# A nanobody against a bacterial subtilisin inhibitor domain

Target, a bacterial subtilisin inhibitor domain-containing protein: MASLFASGLLAAPLIATGTASAAPPETDLVLAVYQEETGIESSRLTCDPAAGDHRAAQAACGEIEAAAGDFTQLAGTEPQVCTFDYRPVTVVAFGSWRGTPVQYVEEFPNRCVMEQETGTVFSF

Starting binder, a nanobody (VHH) of 116 residues: QLQLVESGGGLVQAGGSMRLSCAASGSIIGSRMGWHRQAPGKQRELVAAIFTRARMYDDSVKGRFTISRDNTKNTVYLQMNSLKVEDTAVYYCARFIRGMLVPIYWGQGTQVTVSS

The two are predicted to dock like this:
């Protein structure tokens, strides 16, 4: 994986077979956030080392590692009071974490709740 | 079929405190839960909601009410402090669908009456 920046599509096609497994465990994720007001925003994140166009790549990688790659177990910030304003946010993570496929989709009523539930992973 | 049973309501003096409980018949892990209330002659309104970690409150109760959960007991709580006469209502527990605040299961409600 030579290109680490500015690429929404990345892959050195190096794997000889999809099921053989991996020489180095790779983390290569496409993260996306959708809101009606702003449309789709996306970021590419790699880990070990942390890179990609995520503005907080190292923190995001640490949060995913603390959840053992399970996005449903992300540890967000301590609870703060969120408003009842309804501006729904959809988040998506797709790709691999240390060689394991990731497919995650979740909806939140607003960004305050999304950030408290997911930390920095979808804040780019 | 998920069942939700509220308890802990009753009569309390203004300025007092009360804790409501909502026992679920099944696991609430990963679920999104909330408390609504319906005062006499009013529409039912969302008061508080809880996600895995995030909590939301209506402005009228923020700072006075605290929603919490105990996943090992499949129970959601509403701690109500500094109660006011206008908090008098039937309080309902609800479970929401996905990330939306759209209830799909309701309890039967518990009456809270705040006297002056």

The site on the target combines a helix bearing Val113, Gln116 and Glu117, a strand from Glu106 to Phe108, the adjoining Pro109, and loop residues between Thr72 and Tyr86. The starting binder lays its second complementarity-determining region (CDR2) across the helix and loop, while CDR1 reaches Glu106 and CDR3 meets Tyr86 and Pro109. Numbering is sequential along each chain and follows no antibody scheme.

All structures and changes in binding are computed from predicted interfaces, not measured. Each variant is made from the template, meaning the best design so far, and all mutations are in the binder.

## CDR2 along the target loop

The variant combining p.Arg53Gly, p.Arg55Ile and p.Met56Leu comes out ahead in the prediction and becomes the template. Gly53 gives up the arginine's contacts with target Ala75 and Gly76, keeps its backbone hydrogen bond to Glu117, and pairs with the main chain of Gln80. Ile55 retains the backbone bond to target Cys82, adds one to Gln80, and rests against Pro79 and Val81. Leu56 still touches target Phe84 and Val113 but leaves Cys82 and Pro109. Closer backbone pairing plausibly explains the gain, though no single mutation can be credited.

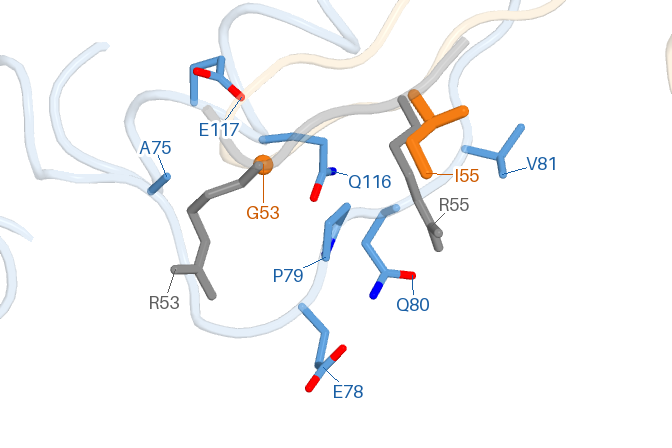
Mutations p.Arg53Gly and p.Arg55Ile near target Pro79, Gln80, Val81 and Glu117, with old side chains gray, new ones orange and target residues blue. Dashes in these pictures mark polar contacts in a single prediction; a bond that most other predictions lack is treated as absent in the text.

## CDR3 beside the strand

Next, p.Arg98Gly is predicted to improve binding and is carried forward. Arg98 lies against target Thr72 and forms a salt bridge with Glu106, whereas glycine only grazes Glu106. The lost contacts do not explain the gain; perhaps accommodating a long side chain here costs more than the salt bridge returns.

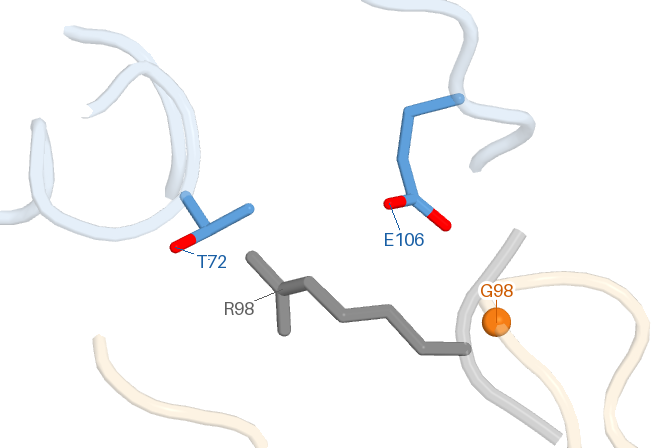
Mutation p.Arg98Gly beside target Thr72 and Glu106.

## Where CDR2 meets the helix

The reversion p.Gly53Arg is expected to hurt greatly, so glycine stays. Arginine regains contact with target Ala75 and keeps the backbone bond to Glu117, but the pairing with Gln80 disappears. This variant isolates position 53 and suggests that glycine's small size or backbone freedom lets the two main chains meet.

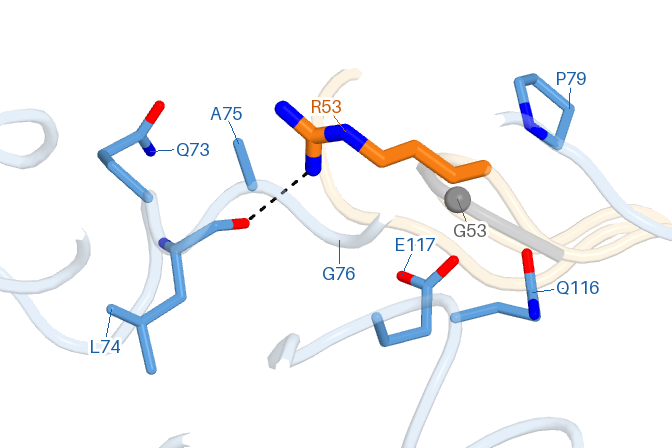
Mutation p.Gly53Arg among target Ala75, Gly76, Pro79 and Glu117.

With p.Phe51Met, the design comes out far ahead in the prediction and becomes the new template. Methionine keeps the ring's contacts with target Val113 and Glu117 while releasing Pro109. Elsewhere, the backbone of binder Gly30 bonds to target Gln73, binder Thr52 trades contact with Ala75 for a side-chain hydrogen bond to Glu117, and binder Leu56 reaches Cys82. A slimmer, flexible hydrophobic side chain seems to let its neighbors settle.

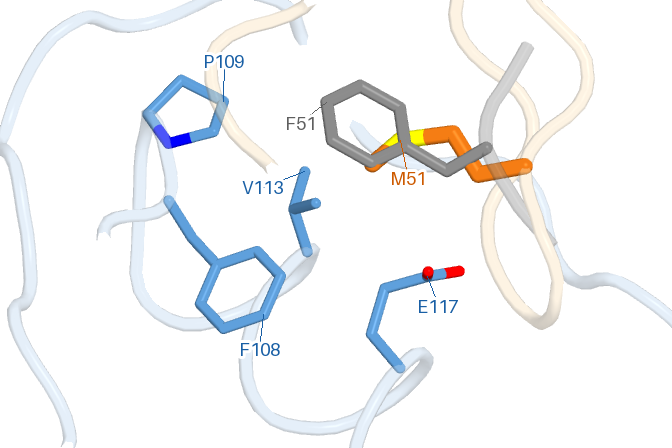
Mutation p.Phe51Met against target Phe108, Pro109, Val113 and Glu117.

## Across the CDR2 and CDR3 surfaces

Together, p.Ile55Thr, p.Asp58Trp and p.Gly98Tyr are predicted to impair binding severely, and the template stands. No reliable bound arrangement emerges, so the new contacts are unknown. Threonine offers less hydrophobic surface to target Pro79 and Val81, and large rings replace residues that only skim Phe84 and Glu106. Any of these changes could be responsible.

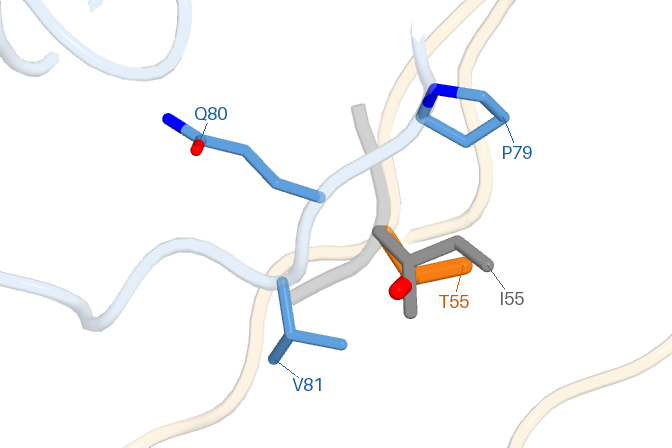
Mutation p.Ile55Thr beside target Pro79, Gln80 and Val81.

The combination of p.Thr52Lys, p.Ala54Asn and p.Met100His falls far behind in the prediction and cannot be placed on the target with confidence. In the template, Thr52 and Ala54 hydrogen-bond to target Glu117, and Ala54 touches Val113. Binder Met100 lies among target Tyr86, Glu107, Phe108 and Pro109, pairing its backbone with that of Glu107. Crowding at the helix or greater polarity in this largely hydrophobic patch may account for the loss.

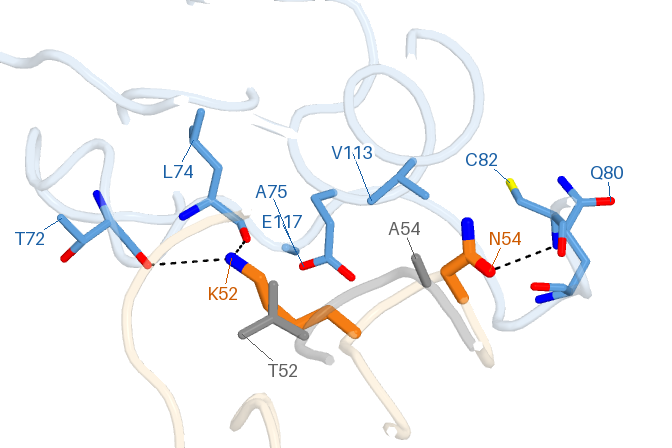
Mutations p.Thr52Lys and p.Ala54Asn near target Ala75, Gln80, Val113 and Glu117.

A variant carrying p.Met51Phe, p.Ile55Arg and p.Met100Phe is also expected to hurt greatly. Phe51 regains target Pro109, but Arg55 loses Pro79, Val81 and the bond to Gln80. Phe100 keeps target Tyr86 and Glu107 and reaches Pro88, while losing Phe108, Pro109 and the backbone pairing with Glu107. Binder Gly30 and Gly53 also lose their bonds to Gln73 and Gln80, respectively. The loosening is widespread and cannot be assigned to one mutation.

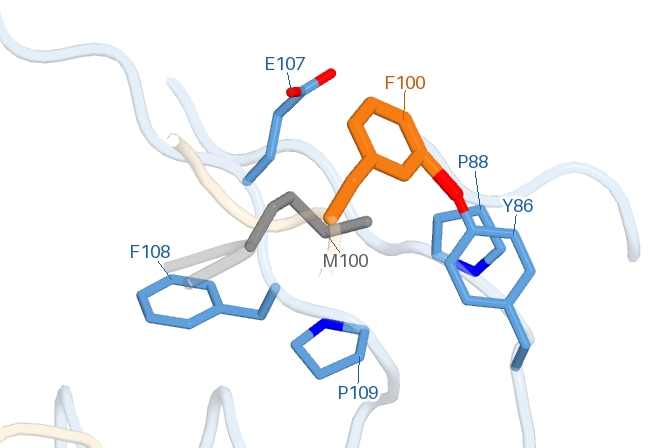
Mutation p.Met100Phe among target Tyr86, Pro88, Glu107, Phe108 and Pro109.

## Between target Gln80 and Glu117

On its own, p.Gly53Ile is predicted to impair binding sharply. Isoleucine touches target Ala75, Gly76, Pro79 and Gln116, yet forfeits the backbone bond to Gln80, and binder Ile55 comes away from Pro79 and Val81. As with arginine, a side chain here appears to gain local contact at the expense of the fit along the loop.

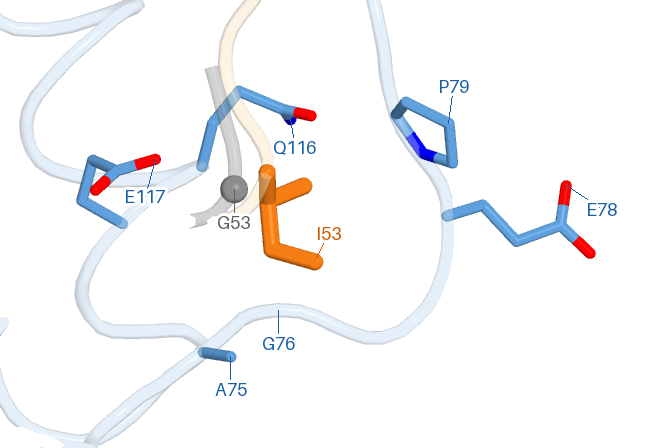
Mutation p.Gly53Ile among target Ala75, Gly76, Pro79 and Gln116.

Introducing p.Thr52Asp, p.Gly53Leu and p.Leu56Tyr leaves the design far behind in the prediction, without a dependable model of the complex. Aspartate would bring negative charge toward target Glu117, and leucine would add bulk where glycine approaches Gln80. Tyrosine would have to fit where Leu56 meets target Cys82, Phe84 and Val113. These remain inferences from the template.

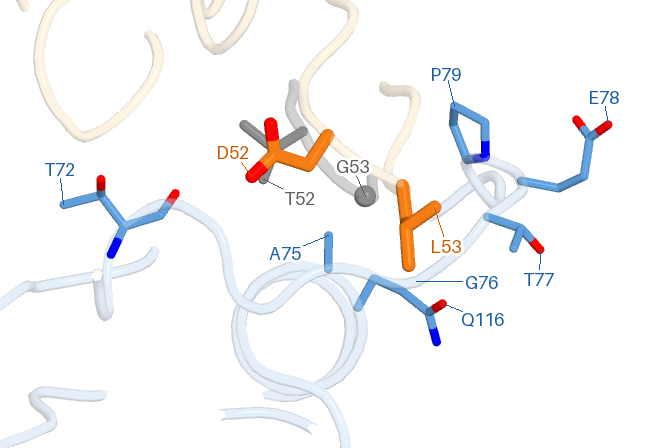
Mutations p.Gly53Leu and p.Thr52Asp, overlaid on the template's pose, near target Thr72, Ala75, Pro79 and Gln116.

For p.Arg32Asn in CDR1 with p.Gly53Arg and p.Ile55Arg, the model predicts greatly impaired binding and finds no convincing placement. Asparagine cannot replace the salt bridges from binder Arg32 to target Glu106 and Glu117. However, arginine at position 53 is already very costly alone, so the share of the other mutations is uncertain.

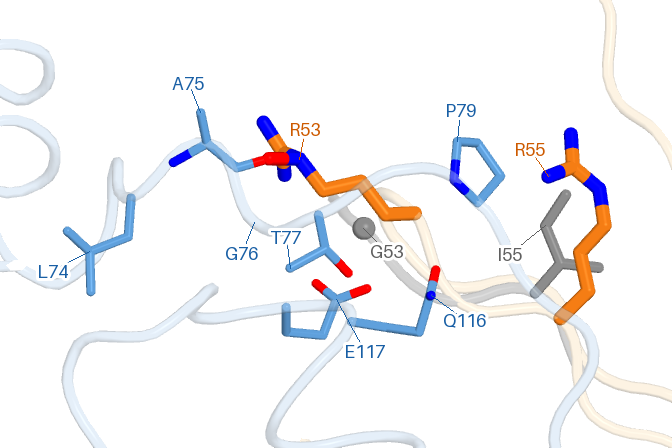
Mutations p.Gly53Arg and p.Ile55Arg near target Ala75, Pro79, Gln116 and Glu117.

## The flanks of CDR2

The mutation p.Tyr57Phe leaves predicted binding about the same, and the template keeps tyrosine. Either ring rests on target Val81, suggesting that the hydroxyl contributes little.

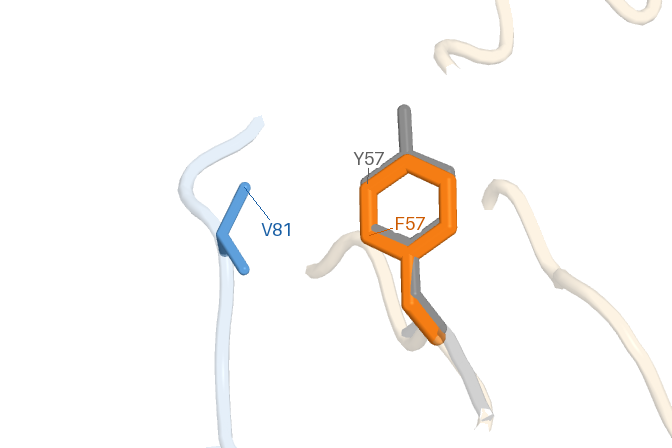
Mutation p.Tyr57Phe beside target Val81.

Combining p.Met51Asp, p.Thr52Lys and p.Asp58Ile is expected to hurt severely, and the bound geometry is unresolved. Aspartate would put a charge where methionine lies against target Val113 and the acidic Glu117, while lysine removes the hydroxyl that bonds to Glu117. These seem likelier causes than the change at binder Asp58, which scarcely reaches target Phe84.

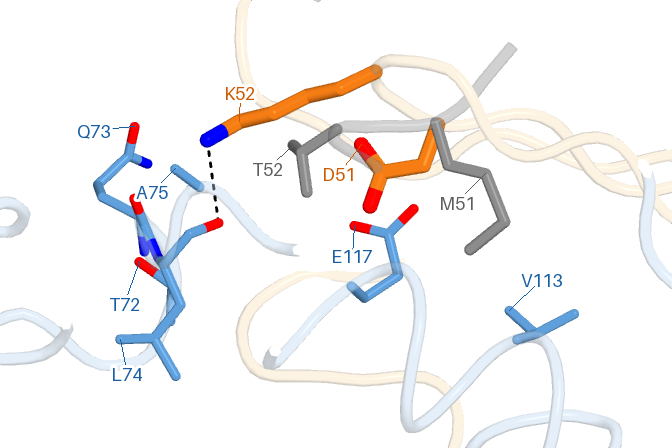
Mutations p.Thr52Lys and p.Met51Asp near target Thr72, Ala75, Val113 and Glu117.

Taken alone, p.Asp58Leu comes out about level in the prediction and is not adopted. Like aspartate, leucine only brushes target Phe84, so its hydrophobic surface apparently finds little to bury.

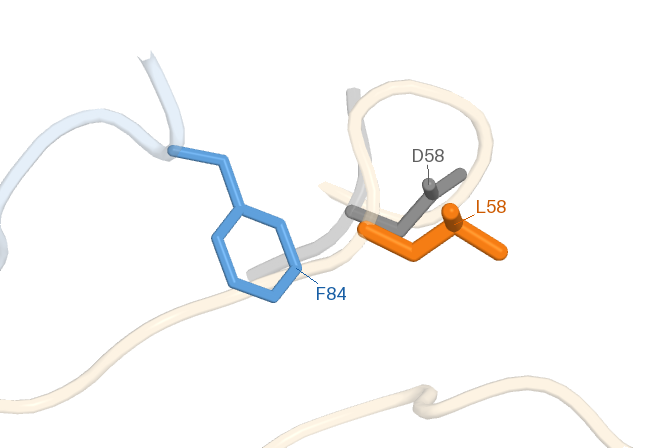
Mutation p.Asp58Leu beside target Phe84.

## CDR3 and CDR1 around target Glu106

In CDR3, p.Gly98Leu is predicted to impair binding. Both residues make only marginal contact with target Glu106, so the contacts offer no explanation. Since glycine also outperforms arginine here, the binder loop may benefit from its flexibility or lack of bulk.

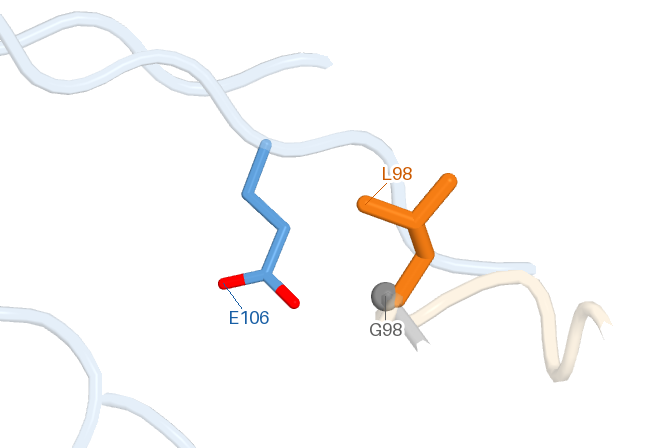
Mutation p.Gly98Leu beside target Glu106.

The variant with p.Met51Phe, p.Ile97Thr and p.Gly99Ala comes out behind in the prediction. Phe51 touches target Val113 and Glu117 as methionine does, and position 97 has no lasting target contact in either form. Ala99 meets target Phe108 but loses glycine's backbone bond to Glu106, and binder Met100 loses its pairing with Glu107. The Gly30 and Thr52 hydrogen bonds that arrived with Met51 also vanish, so both mutated loops may contribute.

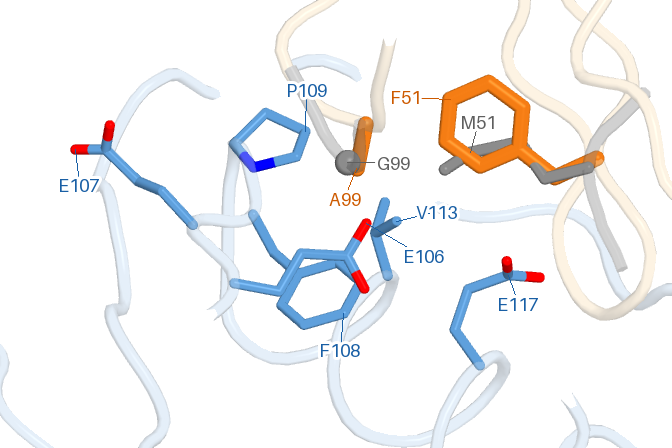
Mutations p.Gly99Ala and p.Met51Phe near target Glu106, Phe108, Val113 and Glu117.

The CDR1 mutations p.Gly30Lys and p.Arg32Pro, joined by p.Tyr57Phe, are expected to hurt greatly. Lys30 touches target Gln73 without the former backbone bond, and Pro32 loses the salt bridges to Glu106 and Glu117. Phe57 stays on target Val81 and is neutral alone, which points to the CDR1 pair without separating them.

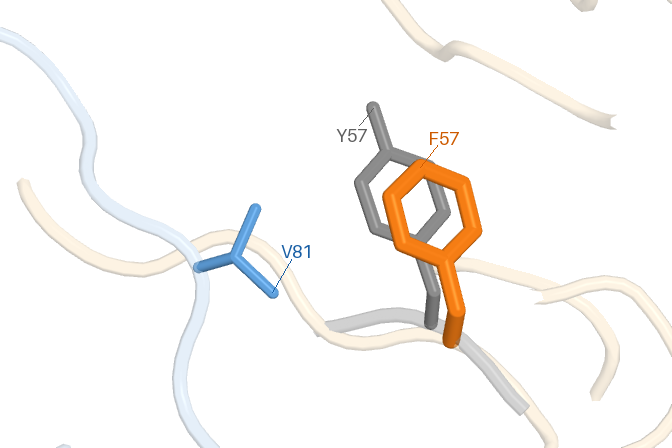
Mutation p.Tyr57Phe in this variant, beside target Val81.

## The interface as a whole

The best design carries p.Phe51Met, p.Arg53Gly, p.Arg55Ile, p.Met56Leu and p.Arg98Gly. It comes out far ahead of the start in the prediction, with a confidently modelled interface.

Its sequence: QLQLVESGGGLVQAGGSMRLSCAASGSIIGSRMGWHRQAPGKQRELVAAIMTGAILYDDSVKGRFTISRDNTKNTVYLQMNSLKVEDTAVYYCARFIGGMLVPIYWGQGTQVTVSS

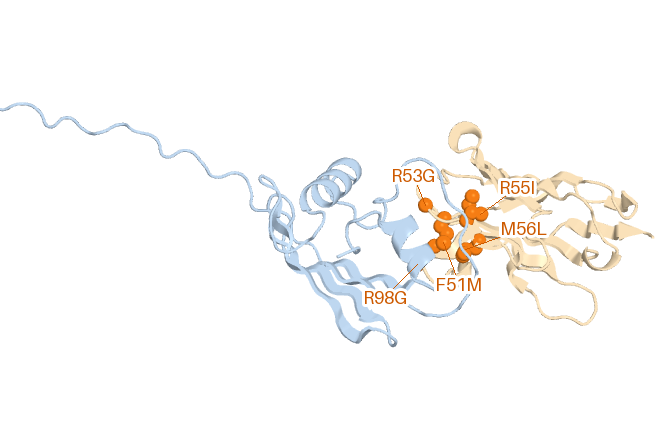
The whole final complex, with the target pale blue, the binder pale orange and side chains that differ from the start as orange spheres.

The predictions favor a binder whose CDR2 backbone lies close to target Gln80, Cys82 and Glu117. Single mutations give the clearest preferences: flexible methionine over phenylalanine at binder position 51, and glycine at 53 and, in CDR3, at 98.

Contacts and combined mutations lend less direct support to hydrophobic Ile55, Leu56 and Met100 on the target's nonpolar patches, to Thr52 and small Ala54 at the helix, and to positively charged Arg32 between the target's glutamates. Binder Gly30 and Gly99 add backbone bonds, while position 57 tolerates phenylalanine and 58 tolerates leucine.

The predictions disfavor bulk at 53 and 98, and probably acidic residues facing target Glu117. On this surface, added side-chain contact is not expected to help when it costs the backbone pairing.